# Reading an Interface: Mutations in a Small Binder Against a VapC Family Toxin

The surface this binder covers is a greasy groove with a charged and polar rim. It belongs to a VapC family toxin from Bacteroidota, the toxin half of a type II toxin-antitoxin system. The binder is a 75-residue miniprotein.

Structures and outcomes alike are computed: each effect comes from comparing a structure prediction model's interface scores, not from an experiment.

Target sequence: MNVLEKIGQNNIAISDVTCAELLYGARNKKELQMIKKDLKKLLVFSINEAISSKAINLIEKFTLSNHLNLPDALIAATATYYDLNLYTLSVKDFKYIEEIHIFSND

Starting binder sequence: MSLALLIKNPRNSLAVKLRDGTEALIFFSKSGDSVLFAYKDKDGNFIPIEEEFEDGISREEAAKLAQEIYDEYVN

This is the structural model for those sequences.
Amino acid sequence: MNVLEKIGQNNIAISDVTCAELLYGARNKKELQMIKKDLKKLLVFSINEAISSKAINLIEKFTLSNHLNLPDALIAATATYYDLNLYTLSVKDFKYIEEIHIFSND
Amino acid sequence: MSLALLIKNPRNSLAVKLRDGTEALIFFSKSGDSVLFAYKDKDGNFIPIEEEFEDGISREEAAKLAQEIYDEYVN
């Protein structure tokens, strides 16, 4: 069963980090253009000054204890800034950040 | 790399139907002073417009403003 089908496309967004990661996965120009076109169908939350500052704060707080890296910190900061629910298969990488609500399709 | 999706939360977002039938999505920053208006154009592409409100904005005021922003910047 596809979690995306249960949630609905209009309820799903991504951060700039996830957008960049998807584009980075392109293997040639044709594939890059296809990904770019598909990404226009998704809402993308841009990184602003507040999100950037929050990500740095999260890294300061969790890099030694939990090895929080920059991509994950930016994702977490974006979710926190807009009070969005986070869906991820890597729950353990985010669950220690108490401000984040992990989406469950229980 | 693992996929991370952000899921709309009704607690801090709205959906508003505009005069032409377009659905506008409105996302409030947790602090209340920034609002993201997201519009879907005729091709189904999202057009995000972020606005700052130094004194904040109510959900009702943002819903009314969504049509004005759409008319000025999207349509």
């Amino acid at each position: 069963m596809n979690v995306l089908e249960k949630i609905g496309q209009n309820n799903i967004a991504i951060s700039d980090v996830t957008c960049a990661e998807l584009l980075y996965g392109a293997r040639n120009k044709k594939e890059l253009q296809m990904i770019k076109k598909d990404l226009k169908k998704l809402l993308v939350f841009s990184i602003n000054e507040a999100i950037s500052s929050k990500a740095i704060n999260l890294i300061e707080k969790f890099t030694l204890s939990n090895h929080l890296n920059l991509p994950d910190a930016l994702i977490a900061a974006t979710a926190t800034y807009y009070d969005l629910n986070l869906y991820t298969l890597s729950v353990k990488d985010f669950k220690y950040i108490e401000e984040i609500h992990i989406f469950s399709n229980d | 790399m693992s996929l991370a999706l952000l899921i709309k939360n009704p607690r801090n977002s709205l959906a508003v139907k505009l005069r032409d039938g377009t659905e506008a999505l409105i996302f409030f920053s947790k602090s209340g002073d920034s609002v993201l208006f997201a519009y879907k154009d005729k091709d189904g592409n999202f057009i995000p417009i972020e606005e700052e409100f130094e004194d904040g904005i109510s959900r009702e005021e943002a819903a009314k403003l969504a049509q004005e922003i759409y008319d000025e910047y999207v349509n």

The binder's first strand, L5 to I7, lies along the groove. Its backbone pairs with the target's Y87, A13 and N85, while its side chains meet residues such as the target's I12, I14, A79 and L84. Binder F27, L36 and F46 cover the target's L42, L43 and F45. Around the edge, binder R11 faces the target's D83, and binder E50 reaches the target's N48 and Y82. This starting design is the first reference, and each candidate is compared with the best design so far.

## 1. Positions 7, 30, 36 and 50

What happens with I to V at position 7, K to A at 30, L to I at 36 and E to F at 50? In the reference, I7 packs against the target's I7, N85, Y87 and F103, K30 pairs through its backbone with Y81, L36 touches F45, and E50 hydrogen-bonds to N48 and Y82.

The candidate is predicted to bind worse, so the reference stays. V7 loses Y87, A30 keeps its backbone bond, and I36 adds Y82. F50 makes only faint contact with the target, probably because its nonpolar ring cannot replace E50's hydrogen bonds. The four mutations are not separated.

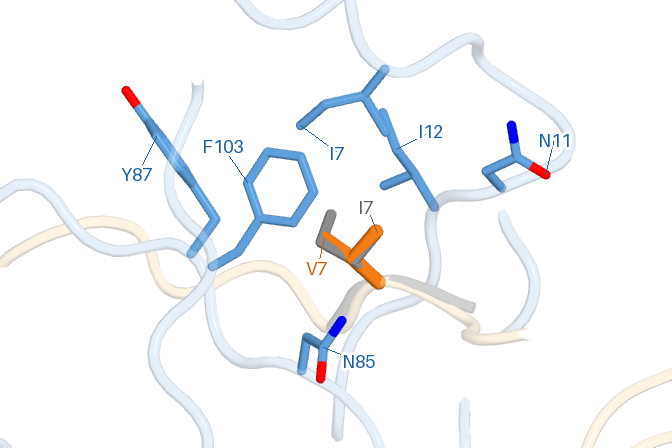
I to V at position 7, old side chain gray and new one orange, near the target's I7, N85, Y87 and F103 in blue. In every panel, a dashed line is a polar contact in that particular model; the discussion ignores those that don't recur across predictions.

## 2. Positions 5, 6 and 46

Can larger aromatic side chains fill the groove? This candidate carries L to Y at position 5, L to F at 6 and F to W at 46. L5 packs on the target's L4, I12 and Y87, L6 on A13, I14, S15, A79 and L84, and F46 on K41, L42 and L43.

Predicted binding is about the same, and the reference is kept. F6 reaches further, adding F45, I75, T78 and L86, and Y5 trades I12 for I14. W46 gains N10 but loses the backbone pairing with K40, which may offset some of the gain.

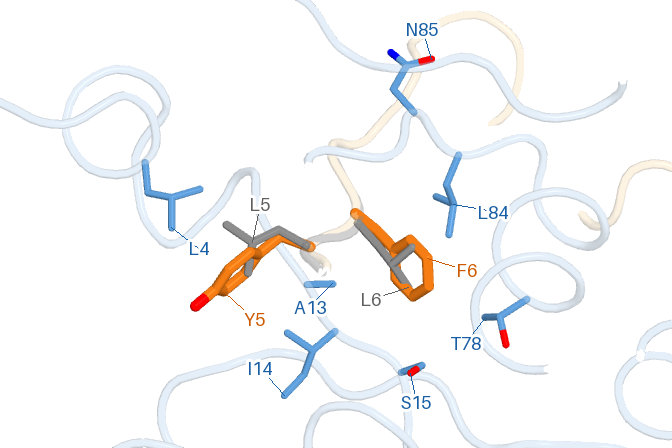
L to Y at position 5 and L to F at position 6, near the target's L4, I14, S15, T78 and L84.

## 3. Positions 4, 6 and 7

What if A becomes V at position 4, L becomes F at 6 and I becomes V at 7? A4 touches the target's I75 and bonds through its backbone to T18. L6 and I7 are the groove residues already described.

Again the computed change is negligible, and the reference does not move. V4 now meets L86, T88 and F94 as well as I75, but the backbone bond to T18 is gone. F6 makes the same wider contacts as before, while V7 keeps only the target's I7 and F103 as packing partners. Gains and losses may roughly cancel.

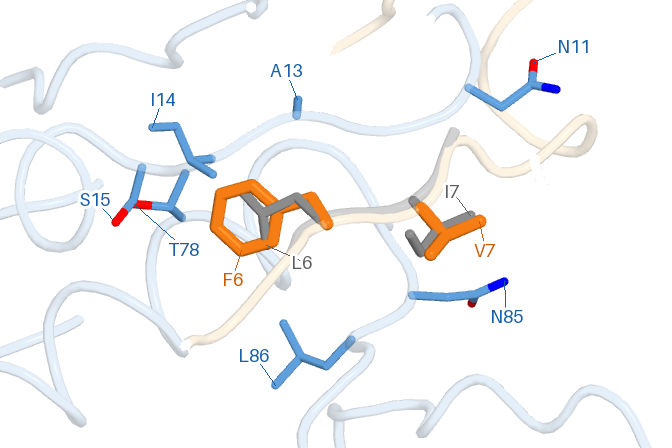
L to F at position 6 and I to V at position 7, near the target's A13, I14, T78, N85 and L86.

## 4. Positions 4, 7, 27 and 50

How does the interface take more polar groups? The mutations are A to Q at position 4, I to T at 7, F to L at 27 and E to H at 50. F27 packs on the target's L43, F45 and L84; the other three keep their starting contacts.

This candidate is expected to be a weaker binder, and the reference holds. Q4 gains F94 and a hydrogen bond to T88. T7 bonds to N85 but no longer packs on the target's I7, Y87 or F103, a likely cost of putting a smaller, more polar group in a greasy spot. L27 loses L84, and H50 loses both hydrogen bonds.

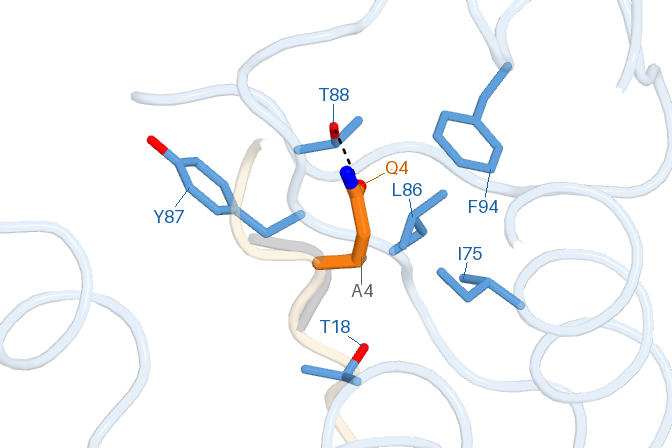
A to Q at position 4, near the target's T18, I75, L86, T88 and F94.

## 5. Positions 4, 7 and 36

Does the groove accept a charge? Here A becomes G at position 4, I becomes K at 7 and L becomes Y at 36. Before the change, A4 touches I75, I7 sits among the target's I7, N85, Y87 and F103, and L36 touches F45.

The candidate is predicted to diminish binding by a large margin and is dropped. Y36 gains Y82 and a bond to the backbone of V44, yet K7 packs only on F103. A charged side chain in nonpolar surroundings is a plausible main cost, though G4 also loses its firm contacts.

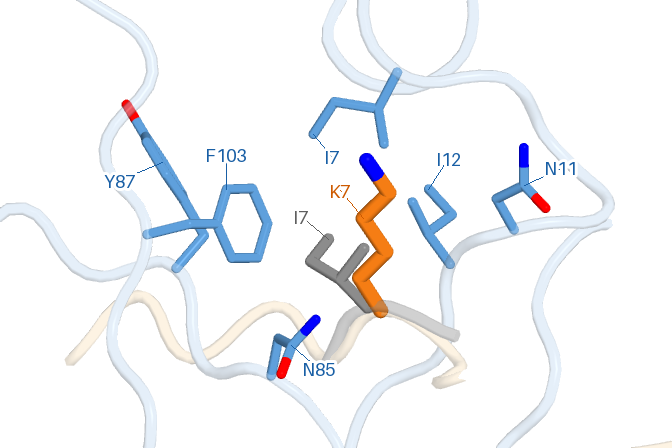
I to K at position 7, near the target's I7, I12, N85, Y87 and F103.

## 6. Positions 4, 5, 6 and 11

What do A to V at position 4, L to Y at 5, L to F at 6 and R to E at 11 do together? The first three residues line the groove as before, and R11 forms a salt bridge with the target's D83.

The candidate is predicted to bind better and becomes the new reference. V4 keeps its backbone bond to T18 and adds L86, T88 and F94. Y5 and F6 make the contacts seen earlier. E11 touches nothing steadily, but nearby N9 now hydrogen-bonds to D83. Fuller packing in the groove is the likely reason, though no single mutation can claim the gain.

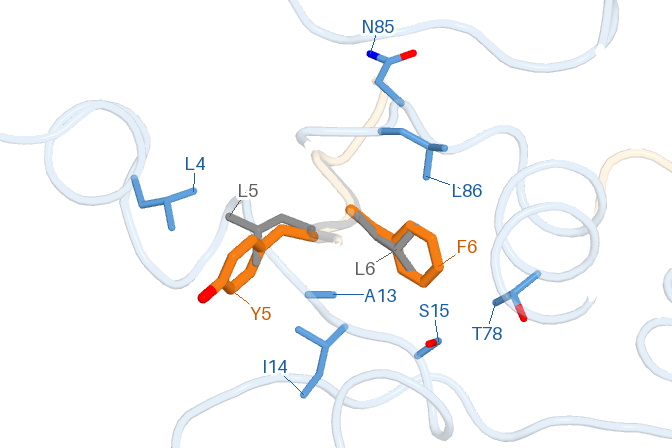
L to Y at position 5 and L to F at position 6, near the target's L4, I14, S15, T78 and L86.

## 7. Positions 7, 8 and 45

What follows from I to V at position 7, K to R at 8 and N to D at 45? In the new reference, I7 packs on the target's I7, I12, Y87 and F103, K8 bonds to N11 through both backbone and side chain, and N45 packs on K40.

This one is expected to be a stronger binder, and it takes over as the reference. V7 touches less, keeping the target's I7 and F103, and R8 repeats K8's contacts. D45 adds a salt bridge with K41; opposite charges meeting there may well help.

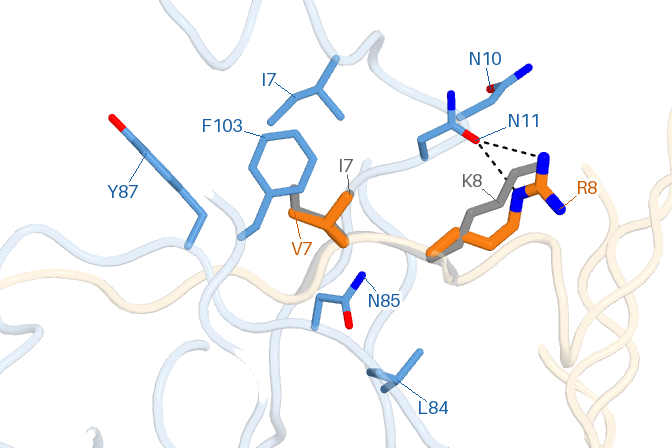
I to V at position 7 and K to R at position 8, near the target's I7, N11, N85 and F103.

## 8. Positions 5, 28 and 44

Is the hydroxyl on Y5 needed? The candidate tests Y to F at position 5, along with F to M at 28 and G to V at 44. Y5 packs on the target's L4, I14 and Y87, while F28 and G44 make only slight contact.

Binding is predicted to be far worse, so the reference remains. F5 keeps all of Y5's contacts and adds I12, so packing at that position does not explain the drop. Bonds disappear elsewhere: N9 to D83, and the backbone bonds of K30 to Y81 and D43 to K41. Which mutation is responsible stays open.

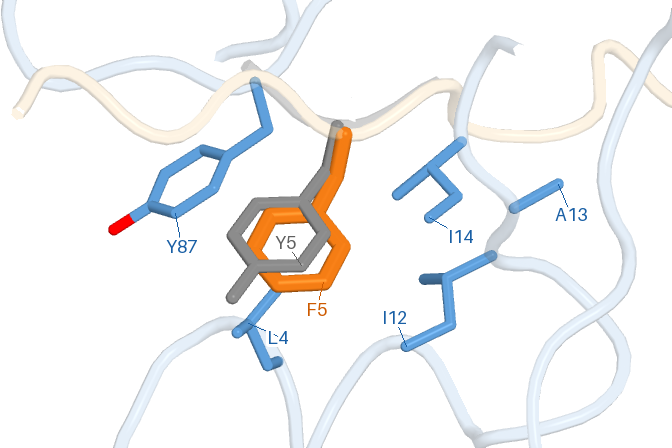
Y to F at position 5, near the target's L4, I12, I14 and Y87.

## 9. Positions 29, 54 and 56

Do changes at the margin matter? They are S to N at position 29, E to D at 54 and G to P at 56. S29 packs on the target's Y81; E54 and G56 have no steady contact with the target.

Predicted binding hardly shifts, and the reference is retained. N29 still packs on Y81, and positions 54 and 56 remain out of contact. K30 loses its backbone bond to Y81, with no clear effect on the result.

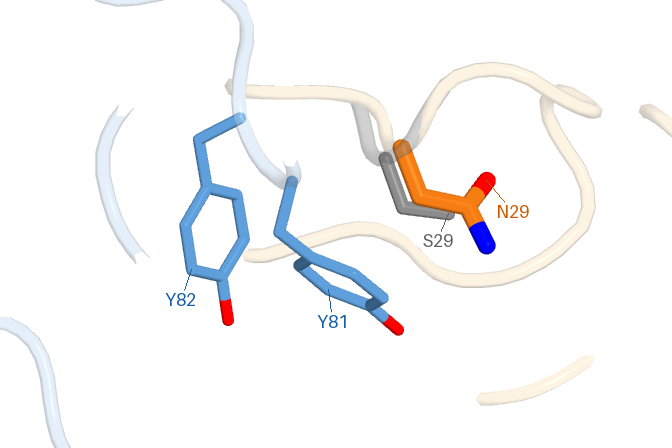
S to N at position 29, near the target's Y81 and Y82.

## 10. Positions 3, 5, 23 and 28

What if the groove receives a negative charge? Y becomes D at position 5, alongside L to F at 3, E to Y at 23 and F to L at 28. L3 packs on the target's L22, and Y5 on L4, I14 and Y87; E23 and F28 have only light contacts.

The candidate is predicted to bind far worse, and the reference stands. The model cannot settle on a reliable arrangement of the complex, so there are no new contacts to read. A charged D5 facing greasy residues is a reasonable suspect, but it is not isolated.

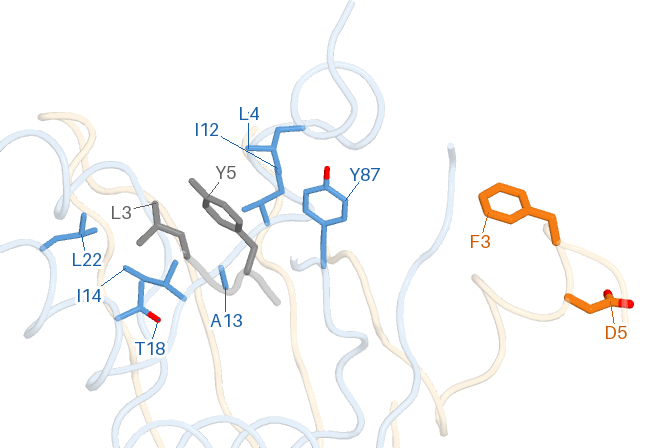
L to F at position 3 and Y to D at position 5, laid onto the earlier design's pose, near the target's L4, I14, L22 and Y87.

## 11. Positions 2, 6 and 45

Can a polar ring stand in for F6? The mutations are F to H at position 6, S to E at 2 and D to N at 45. F6 packs widely, from A13 and I14 to L84 and L86, S2 hydrogen-bonds to S90, and D45 holds K41 by a salt bridge.

The result is a predicted weaker binder, which leaves the reference in place. H6 gains a bond to the backbone of I75 but loses I14 and F45. E2 still bonds to S90, and N45 has only a hydrogen bond to K41. The more polar ring probably suits the groove less, and the lost charge pair may add to the cost.

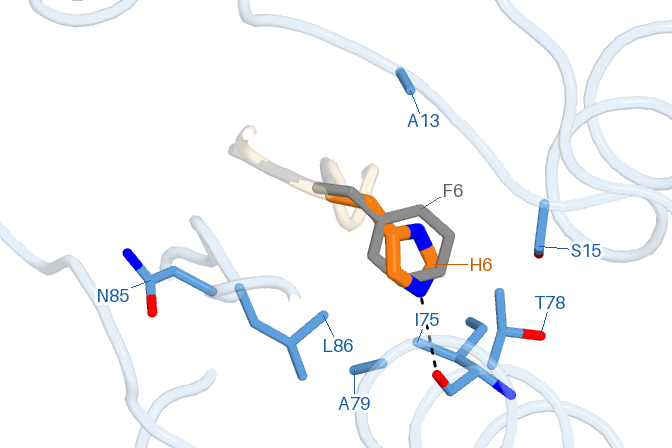
F to H at position 6, near the target's A13, S15, I75, T78 and A79.

## 12. Positions 1, 7, 30 and 53

What changes with M to V at position 1, V to T at 7, K to E at 30 and F to R at 53? M1 packs on the target's E21, V7 on the target's I7 and F103, and K30 forms a salt bridge with D83. F53 has no steady contact.

The candidate is predicted to diminish binding, and the reference is unchanged. T7 keeps only its backbone pairing, and V1 barely meets E21. E30 finds a new salt bridge with K54 but gives up D83, as expected when like charges face each other. R8 also loses its contacts with N11.

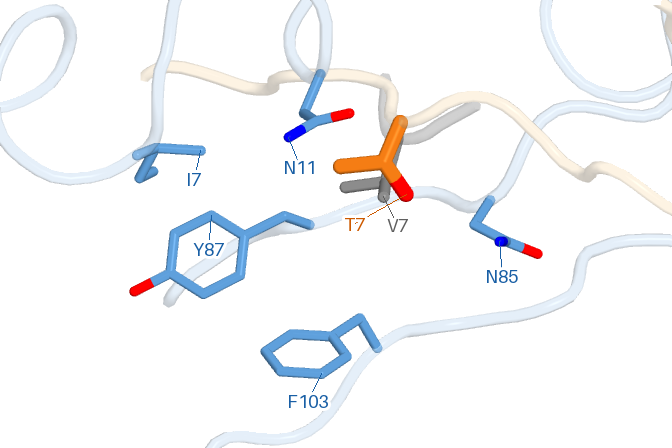
V to T at position 7, near the target's I7, N85, Y87 and F103.

## 13. Positions 9, 27, 34 and 40

How much do four rim and side contacts carry? The candidate has N to D at position 9, F to L at 27, S to A at 34 and K to A at 40. N9 hydrogen-bonds to the target's D83, F27 packs on L43, F45 and L84, S34 packs on Y81, and K40 hydrogen-bonds to N10.

Binding is predicted to be far worse, so the candidate is set aside. The modelled complex is too uncertain to give new contacts. D9 would bring a second negative charge towards D83, one likely problem among several.

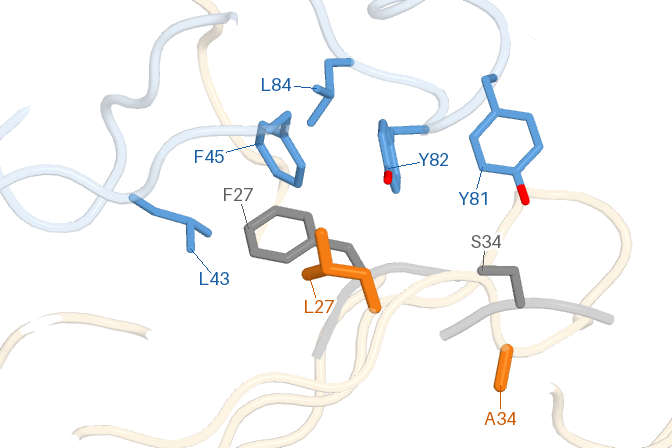
F to L at position 27 and S to A at position 34, near the target's L43, F45, Y81 and L84.

## 14. Positions 5, 25, 33 and 43

What if Y5 shrinks to S, with L to K at position 25, D to I at 33 and D to G at 43? Y5 packs on the target's L4, I14 and Y87, and D43 bonds to K41 through its backbone. L25 and D33 touch the target only lightly.

A much weaker binder is expected, and the reference stays put. S5 retains the backbone pairing with Y87 but none of the packing, which probably accounts for part of the loss. K25 gains N10, I33 has no steady contact, and G43 keeps its backbone bond.

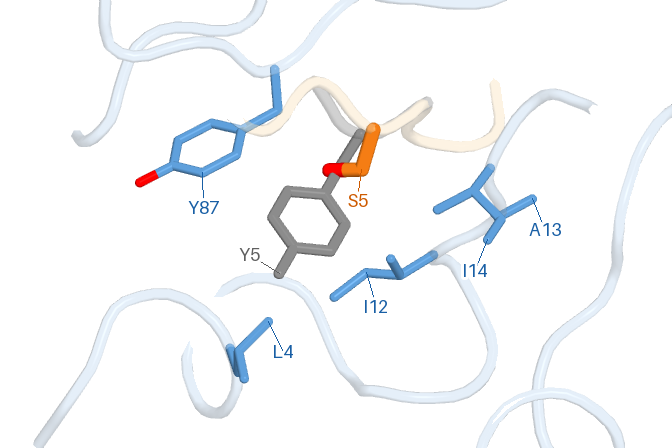
Y to S at position 5, near the target's L4, I14 and Y87.

## 15. Positions 4, 9 and 33

Would a bigger side chain at position 4 be better still? V becomes F there, with N to K at 9 and D to L at 33. V4 packs on the target's I75, L86, T88 and F94 and bonds to T18 through its backbone; N9 hydrogen-bonds to D83.

The candidate is predicted to bind far worse, and the reference survives. F4 loses L86 and the T18 bond, perhaps because the ring is too bulky here. K9 gains a salt bridge with D83, yet this does not rescue the candidate. L33 makes no steady contact.

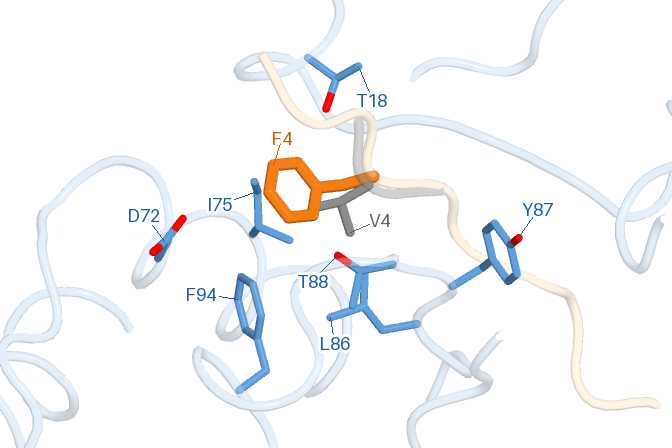
V to F at position 4, near the target's T18, I75, L86, T88 and F94.

## 16. Positions 3, 28, 46 and 50

What do L to N at position 3, F to Y at 28, F to Y at 46 and E to K at 50 bring? L3 packs on the target's L22, F46 on K41, L42 and L43, and E50 hydrogen-bonds to N48 and Y82. F28 lies at the edge of contact.

The prediction is worse binding, and the reference is kept. Y46 preserves F46's contacts and adds a hydrogen bond to N10, so the visible losses lie elsewhere. N3 has only weak contact with L22, and K50 loses both hydrogen bonds. Those losses probably matter, but their shares are unknown.

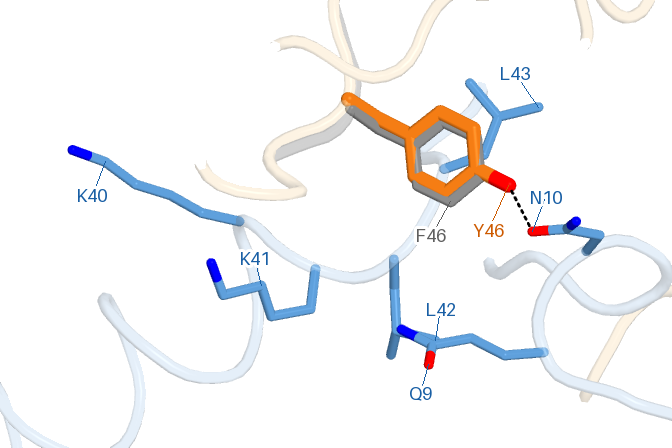
F to Y at position 46, near the target's N10, K40, K41, L42 and L43.

## 17. Positions 5, 6 and 40

Can aliphatic side chains hold the groove? The mutations are Y to L at position 5, F to V at 6 and K to Y at 40. Y5 and F6 pack along the groove, and K40 hydrogen-bonds to the target's N10.

The candidate is expected to be a weaker binder, and the reference is not replaced. L5 gains I12 but loses L4 and I14. V6 gives up S15, I75, T78, A79 and L86, as its smaller size would suggest. Y40 makes no steady contact.

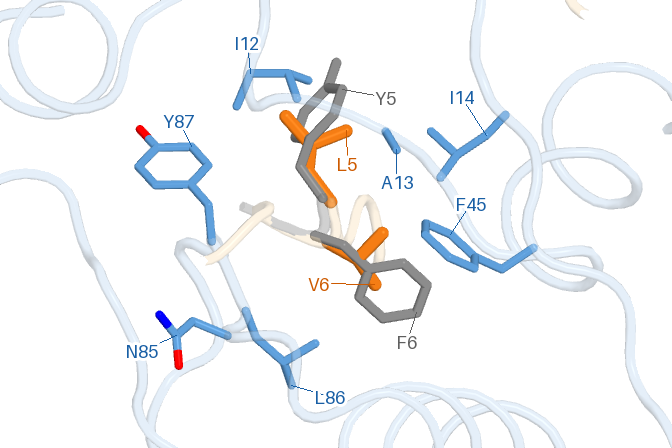
Y to L at position 5 and F to V at position 6, near the target's I14, F45, L86 and Y87.

## The design that remains

The best design overall is the candidate from section 7, which joins its V7, R8 and D45 to the V4, Y5, F6 and E11 of section 6. It is predicted to bind better than the starting design.

Final binder sequence: MSLVYFVRNPENSLAVKLRDGTEALIFFSKSGDSVLFAYKDKDGDFIPIEEEFEDGISREEAAKLAQEIYDEYVN

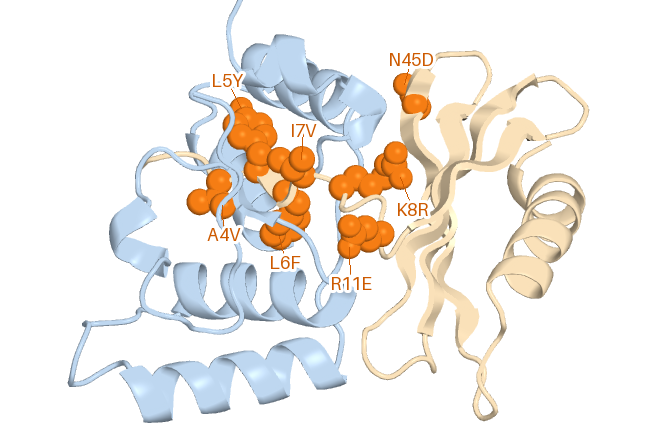
The whole final complex, target pale blue and binder pale orange, with the side chains that differ from the start as orange spheres.

## What this target wants from a binder

The predictions favor a first strand that pairs with the target through its backbone and fills the groove with well-sized side chains. Position 4 suits a compact nonpolar residue such as V; G, Q and F all appear in weaker candidates. At position 5, Y is the best choice seen, and replacing it with F, D, S or L always coincides with a loss. Position 6 favors F, whose broad contacts H and V do not match. Position 7 takes V or I, while T and K come with weaker predictions.

Around the groove, charge should complement the target. D at position 45 suits the target's K41, and K at position 30 suits D83. N at position 9 is safer than D or K, and E at position 50 keeps hydrogen bonds that F, H and K lose. F at position 27 covers the target's L43, F45 and L84 more fully than L does.

What to avoid, then, is charge in the groove, side chains too small or too large for their place, and lost polar contacts at the rim. Most mutations were tested in groups, so these are preferences with shared evidence, not proven rules for single residues.